A minibinder against a bacterial DUF1854 protein

The target was a bacterial protein containing DUF1854, a domain of unknown function. Its site combined exposed hydrophobic side chains on loops and strands with open backbone groups and scattered charges. The binder was a 90-residue miniprotein that approached mainly through its second and third helices and its third strand. All structures and binding effects described here were computed with a model, and none was measured.

Target sequence: MSLYLNPQNLHIEKASDGTLRATIEGNRCGIHVEVLRAFPISSGEKDLVLRDGGGKELGILADLQGVESAQCNLLQASLANRYFLPKITKINSIFERFGSALWDVETDRGATQITTKALHEAIYEVTPTRFMLRDTEENRYEIPDLSALDEGSRQRFSGKV

Starting binder sequence: GEESEREEENRRFLEKMYKKIKKVADELGYDAEINFGEEPGEEPSIRLIARDDPSREVEYTRYDIFLLHFFFPDFLPIVRTVLRYRRERR

Co-folded model of the target and the binder:
């Protein structure tokens, strides 16, 4: 038997408090279940680690093939919530002062203002064109491809970073 | 300048994560190797190679490690789970 979870023996349900419960083989269970990507970039929705709310390992789901559609939706919603990462689509301004920066940006989730610490502390370069940033409230944002932004946005970002 | 400073920070980050990952790897019987990317476009990575079967390996790219750390500051239990399961998956 594989040590990976069998999707036919896995049952995921949403409890009345909004948290997830998992039942495995009909007799192992977990509450406050979390779904995590073992390889967030290279594997996507493969190698999904399931843990209960106390951090106890429930198993690894190799992929979503064979998972019943309603349960797949619950797992995907959990992943979307945990990896919530608005994508910056336009940078209207970046204003620095006294160890912080105020960003006026548009994202795929709407326009917003972001307050970060000093830019060298707040911006993470994943590749020369892909960046991530964390605001002062620990919200996270991504620039998926700096070269795909309009010229004004690129110039504002390059001139500050 | 700024590009050199960011490159140095990325190297230090990867080395710091390597030290943490190596401890988990040692506990589970894996050798850990850091690869800084020798060819243009090659992404840095950490390879974990089972000592009892060197054909079995797990590879974490630098970007995988960035995201694991970025979303889960205590991500080592995830690595431990993967290494246990991958070692037994033939």
């Amino acid at each position: 038997m594989s040590l990976y979870l069998n999707p036919q023996n896995l049952h995921i349900e949403k409890a009345s408090d909004g948290t997830l419960r998992a039942t495995i083989e009909g007799n192992r269970c977990g509450i406050h279940v979390e779904v995590l990507r073992a390889f967030p970039i290279s594997s996507g929705e493969k190698d999904l680690v399931l843990r209960d709310g106390g951090g106890k390992e429930l198993g690894i789901l190799a992929d979503l093939q064979g998972v019943e559609s309603a349960q797949c939706n619950l797992l995907q919603a959990s992943l979307a919530n945990r990896y919530f990462l608005p994508k910056i689509t336009k940078i209207n301004s970046i204003f620095e002062r006294f160890g912080s920066a105020l960003w006026d940006v548009e994202t795929d989730r709407g326009a917003t203002q972001i307050t970060t610490k000093a830019l060298h502390e707040a911006i993470y370069e994943v590749t020369p064109t892909r960046f991530m940033l964390r605001d002062t409230e620990e919200n996270r944002y991504e620039i998926p491809d700096l070269s795909a932004l309009d010229e004004g946005s690129r110039q504002r970002f390059s001139g500050k970073v | 300048g700024e590009e050199s400073e960011r490159e140095e920070e990325n190297r230090r980050f990867l080395e710091k994560m390597y030290k943490k990952i190596k401890k988990v790897a040692d506990e589970l019987g894996y050798d850990a190797e850091i690869n800084f990317g020798e060819e243009p476009g090659e992404e840095p990575s950490i390879r974990l190679i089972a000592r009892d079967d060197p054909s079995r390996e797990v590879e974490y790219t630098r970007y995988d490690i960035f995201l694991l750390h970025f979303f889960f500051p205590d991500f080592l239990p995830i690595v431990r789970t993967v290494l246990r399961y991958r070692r037994e998956r033939r």

Each round made one or more changes to the template, the best design up to that point, and was judged against it.

The first round combined Y60→I/F71→Y/E88→W. Binder Y60, on the third strand, had rested against target F39. F71, on the second helix, had touched target Y83, L85 and R140, and E88, on the third helix, had touched target L3. The variant ranked far lower and was dropped. The model could not place it on the target with confidence, so no new contacts could be read and no single change blamed.

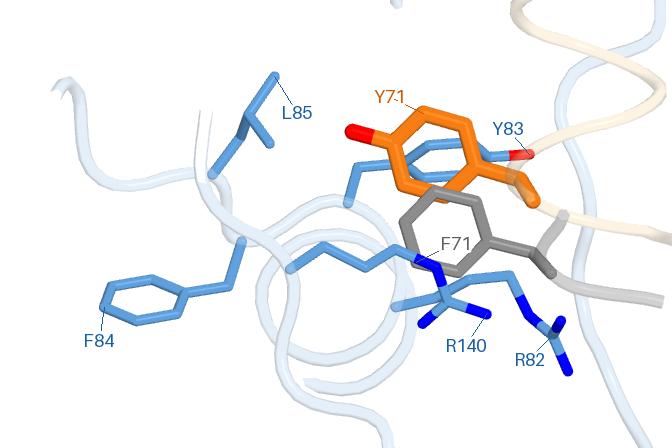
F71→Y near target Y83, L85 and R140, with the old side chain in gray, the new one in orange and target residues in blue. Throughout, dashed lines are the polar contacts of just the one model drawn; the text goes by what most predictions agree on, which may be fewer bonds.

T81→R lengthened a third-helix residue that lay against target E57 and I60. This was predicted to diminish binding, and the threonine stayed. The arginine kept both neighbors and formed a salt bridge with E57, so the contacts did not explain the loss. Binder R84 already paired with that glutamate in the template, and a second positive charge may have had little to add.

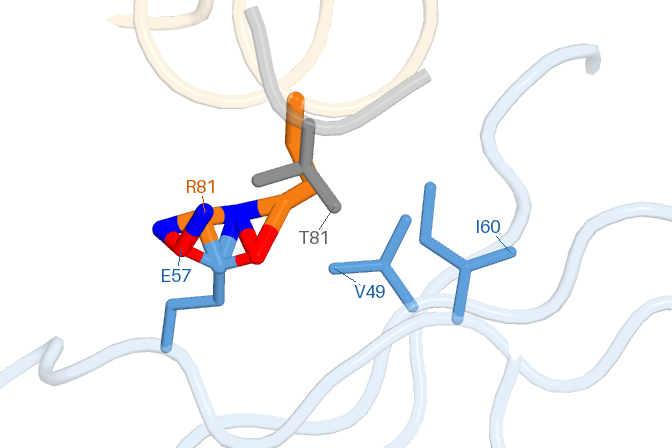
T81→R with target V49, E57 and I60.

R89→G removed a side chain in the binder's tail that had no stable contact with the target. The ranking hardly moved, and the template was kept. Glycine made no lasting contact either, consistent with a position that contributed little.

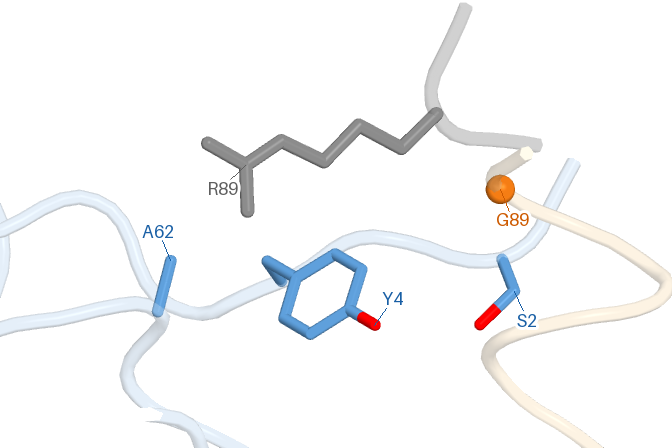
R89→G with target S2, Y4 and A62.

F71→Y was then tried alone, adding a hydroxyl to the binder ring that touched target Y83, L85 and R140. Predicted binding was essentially unchanged, and the change was not adopted. Of those neighbors, tyrosine retained only Y83. Its harmlessness here suggested that the first round's loss arose from Y60→I, E88→W or the combination.

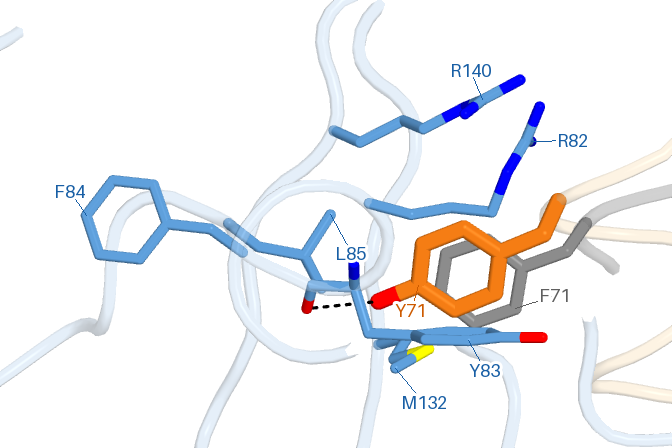
F71→Y with target R82, Y83, L85, M132 and R140.

L68→A shortened a second-helix side chain that sat against target P40. The design ranked lower and was set aside. Alanine scarcely reached the proline. Binder F70 also lost its side-chain packing with target M132 and R140, while F71 lost target Y83 and gained M132. The leucine probably both covered the proline ring and helped seat the helix.

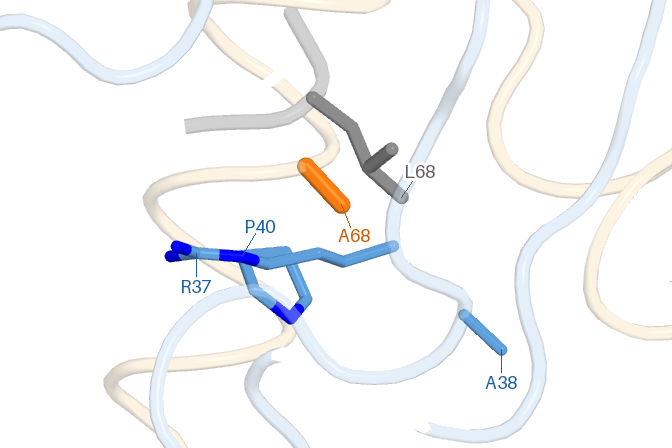
L68→A with target R37, A38 and P40.

Y63→M replaced a second-helix tyrosine that touched target I41, V126 and T127 and hydrogen-bonded to the V126 backbone. The change was predicted to boost binding and entered the template. Methionine kept I41 and V126 but gave up T127 and the hydrogen bond. Farther along, binder F70 gained target L133, and the F71 backbone bonded to target R140. A flexible, nonpolar chain may have fitted these branched hydrophobic residues better than a rigid ring did.

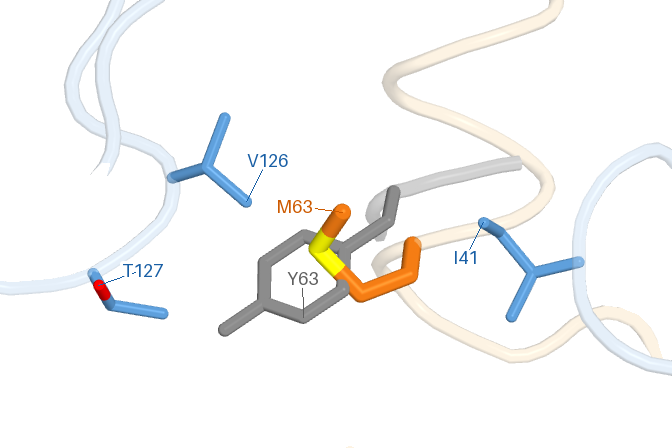
Y63→M with target I41, V126 and T127.

E59→W put a large aromatic group on the binder's third strand, where glutamate had only grazed target F39. It ranked about level with the template, which was retained. Tryptophan came no more firmly into contact, probably because this position pointed away from the site.

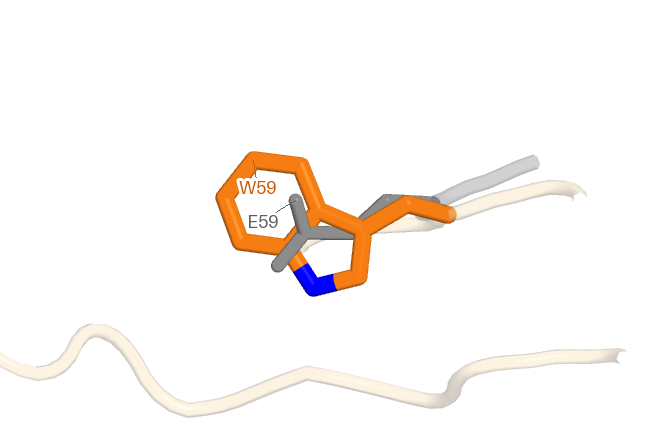
E59→W, with no target residue close enough to be drawn.

R90→K exchanged one positive residue for another at the binder's C-terminus, which had no persistent target contact. No real effect on binding was predicted, and the arginine remained. Lysine likewise found no partner, as expected of a loose chain end.

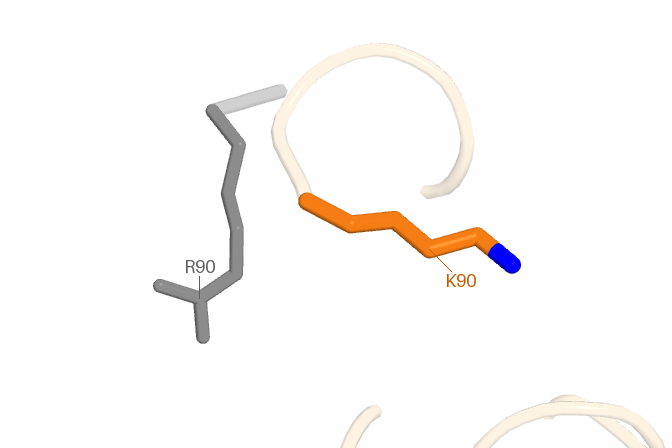
R90→K, with the old binder laid onto the new pose and no target residue near enough to show.

E59→P returned to the binder glutamate that brushed target F39. The ranking again held steady, and the template stood. Proline made the same marginal contact, although the bond from the binder F71 backbone to target R140 disappeared. Tolerance of both tryptophan and proline suggested that the interface asked little of this side chain.

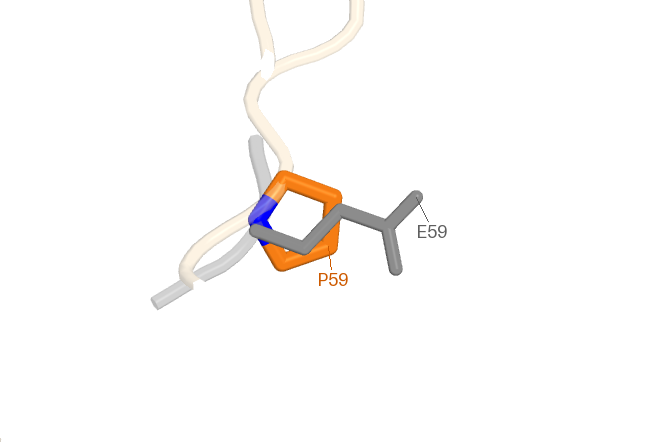
E59→P, with no target residue within drawing range.

F66→L reduced a second-helix residue that lay against target Y124, V126 and M132. This design ranked higher and became the template. Leucine kept Y124 and V126 but no longer touched M132. Meanwhile, binder R62 gained hydrogen bonds to the backbone of target E125 and V126, and binder L67 reached V126. The smaller side chain plausibly let the helix settle closer to this target strand.

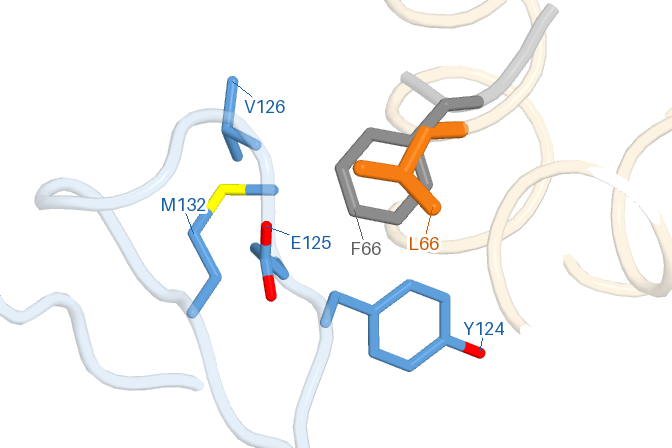
F66→L with target Y124, E125, V126 and M132.

Y30→W/Y60→F/R86→H altered three parts of the binder. Y30, on the first strand, had no regular target contact, and Y60 lay against target F39. R86, on the third helix, hydrogen-bonded to target Y4 and formed a salt bridge with target D47. Together the changes were predicted to boost binding, and all were carried forward. W30 stayed clear of the target, F60 kept F39, and H86 hydrogen-bonded to D47 without the link to Y4. Binder R84 gained target L3 and binder E88 bonded to target S2, while binder Y85 lost target E57 and G59. The third helix seemed to have shifted toward the target's N-terminus, but the gain could not be assigned to any one change.

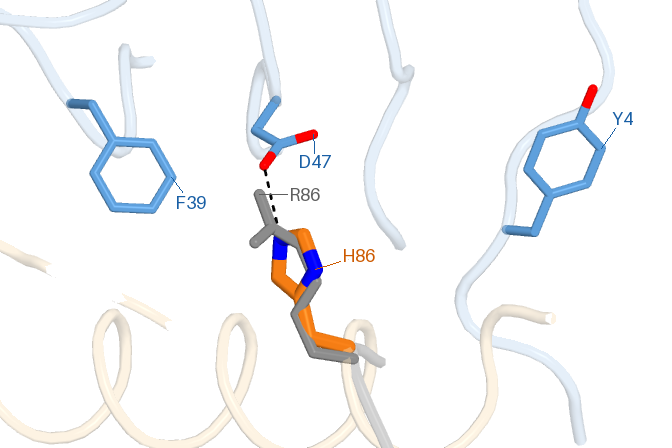
R86→H with target Y4, F39 and D47.

Y85→L removed a third-helix ring that rested on target L3, Y4 and I60. Predicted binding diminished sharply, and the tyrosine was kept. Leucine touched the same residues, but binder H86 lost its bond to target D47, and binder E88 lost target S2 and L3. The broad ring had probably filled this patch more completely and held the end of the helix in position.

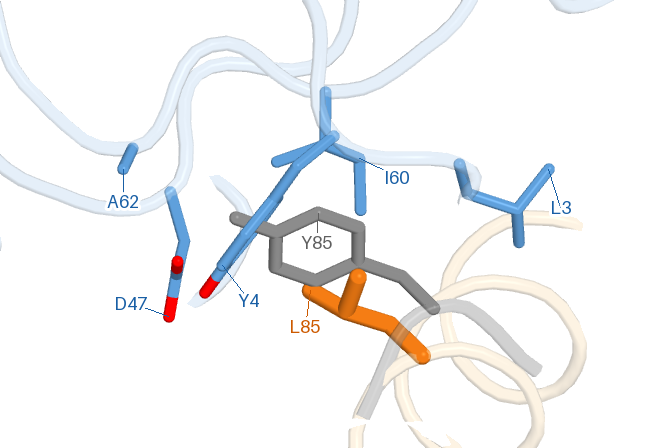
Y85→L with target L3, Y4, D47, I60 and A62.

F71→H offered a smaller, more polar ring where the binder's phenylalanine touched target Y83, L85 and R140 and bonded to R140 through its backbone. The two designs ranked about equally, so the template was unchanged. Histidine lay against target R82 and Y83 instead. Its tolerance, like that of tyrosine, suggested a partly exposed position.

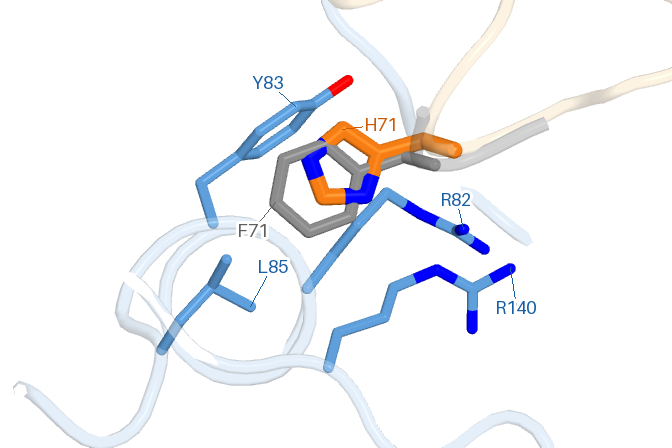
F71→H with target R82, Y83, L85 and R140.

Another round combined N10→Q/L67→R/I78→T. Binder N10, on the first helix, had hydrogen-bonded to target E125. L67, on the second, had nestled among target P40, I41, V126 and M132, and I78, on the third, had touched target L36. The variant ranked far below the template and was discarded. Q10 barely reached E125, and T78 traded L36 for a hydrogen bond to target R51. R67 lost V126 and M132 and brought its charge close to the like charge of target R130. The binder also lost links from R62 to the target E125 backbone, from R84 to target E57 and from E88 to target S2. A charge in a hydrophobic hollow was a plausible cause, though none of these changes was tested alone.

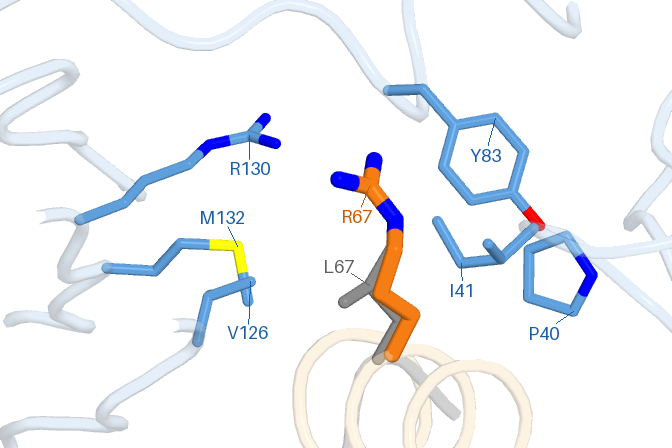
L67→R with target P40, I41, V126, R130 and M132.

F60→N placed a small amide where the binder's third-strand ring met target F39. A large loss of binding was predicted, and the phenylalanine stayed. Asparagine hardly touched F39, while binder L66 lost target V126 and binder H86 lost target D47. Ring-against-ring packing here probably steadied both helices on the target. That reading suited tyrosine as well as phenylalanine, and was compatible with the poor showing of the variant containing Y60→I.

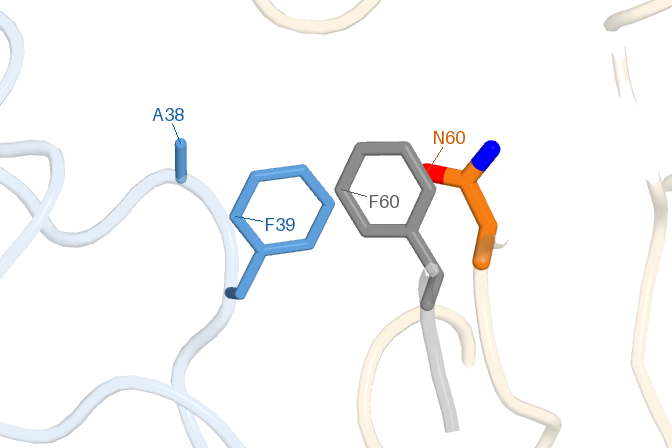
F60→N with target A38 and F39.

F71→M substituted a flexible chain for the binder ring beside target Y83, L85 and R140. Predicted binding stayed much the same, and the change was not taken up. Methionine touched target R82 and Y83 and preserved the backbone bond to R140, although binder R62 lost the target E125 backbone and binder L67 lost target V126. Every residue tried here could reach Y83, and an aromatic ring appeared unnecessary.

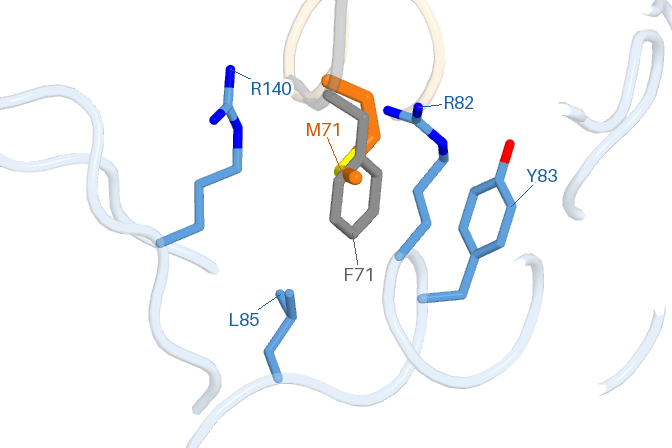
F71→M with target R82, Y83, L85 and R140.

The best design overall carried Y30→W/Y60→F/Y63→M/F66→L/R86→H. It ranked far higher than the starting binder, and its interface was predicted with confidence.

Final binder sequence: GEESEREEENRRFLEKMYKKIKKVADELGWDAEINFGEEPGEEPSIRLIARDDPSREVEFTRMDILLLHFFFPDFLPIVRTVLRYHRERR

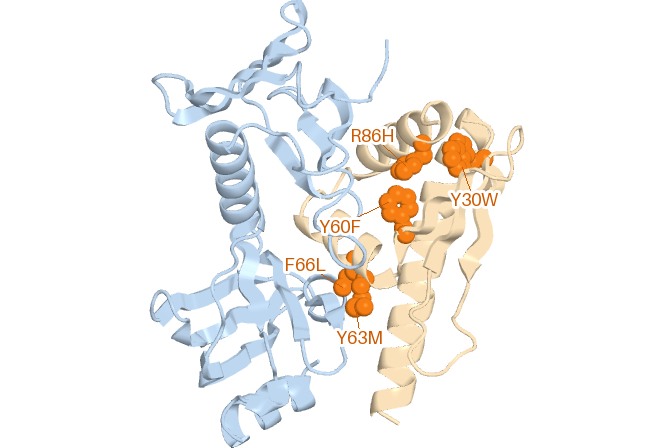
The final complex, with the target in pale blue, the binder in pale orange and the side chains that differ from the start as orange spheres.

For this target, the predictions favored aromatic rings at binder position 60, against target F39, and at position 85, against target L3, Y4 and I60. Along the second helix they favored aliphatic side chains: methionine at 63 and leucine at 66 around target V126, and leucine at 68 over target P40. Leucine at 67 filled the hollow between these, though it was replaced only alongside other changes. Binder F70 packed broadly around target Y124, M132 and R140, and D64 bonded to target S42 and the I41 backbone, but neither was varied. Other polar links in the final model joined binder R62 to the target's E125 and V126 backbone, binder R84 to target E57 and binder H86 to target D47.

Binder positions 59, 71, 89 and 90 tolerated the single changes tried. The predictions argued against shrinking 60, 68 or 85, against the larger rings at 63 and 66, against arginine at 81 and, less certainly, against a positive charge at 67 near target R130.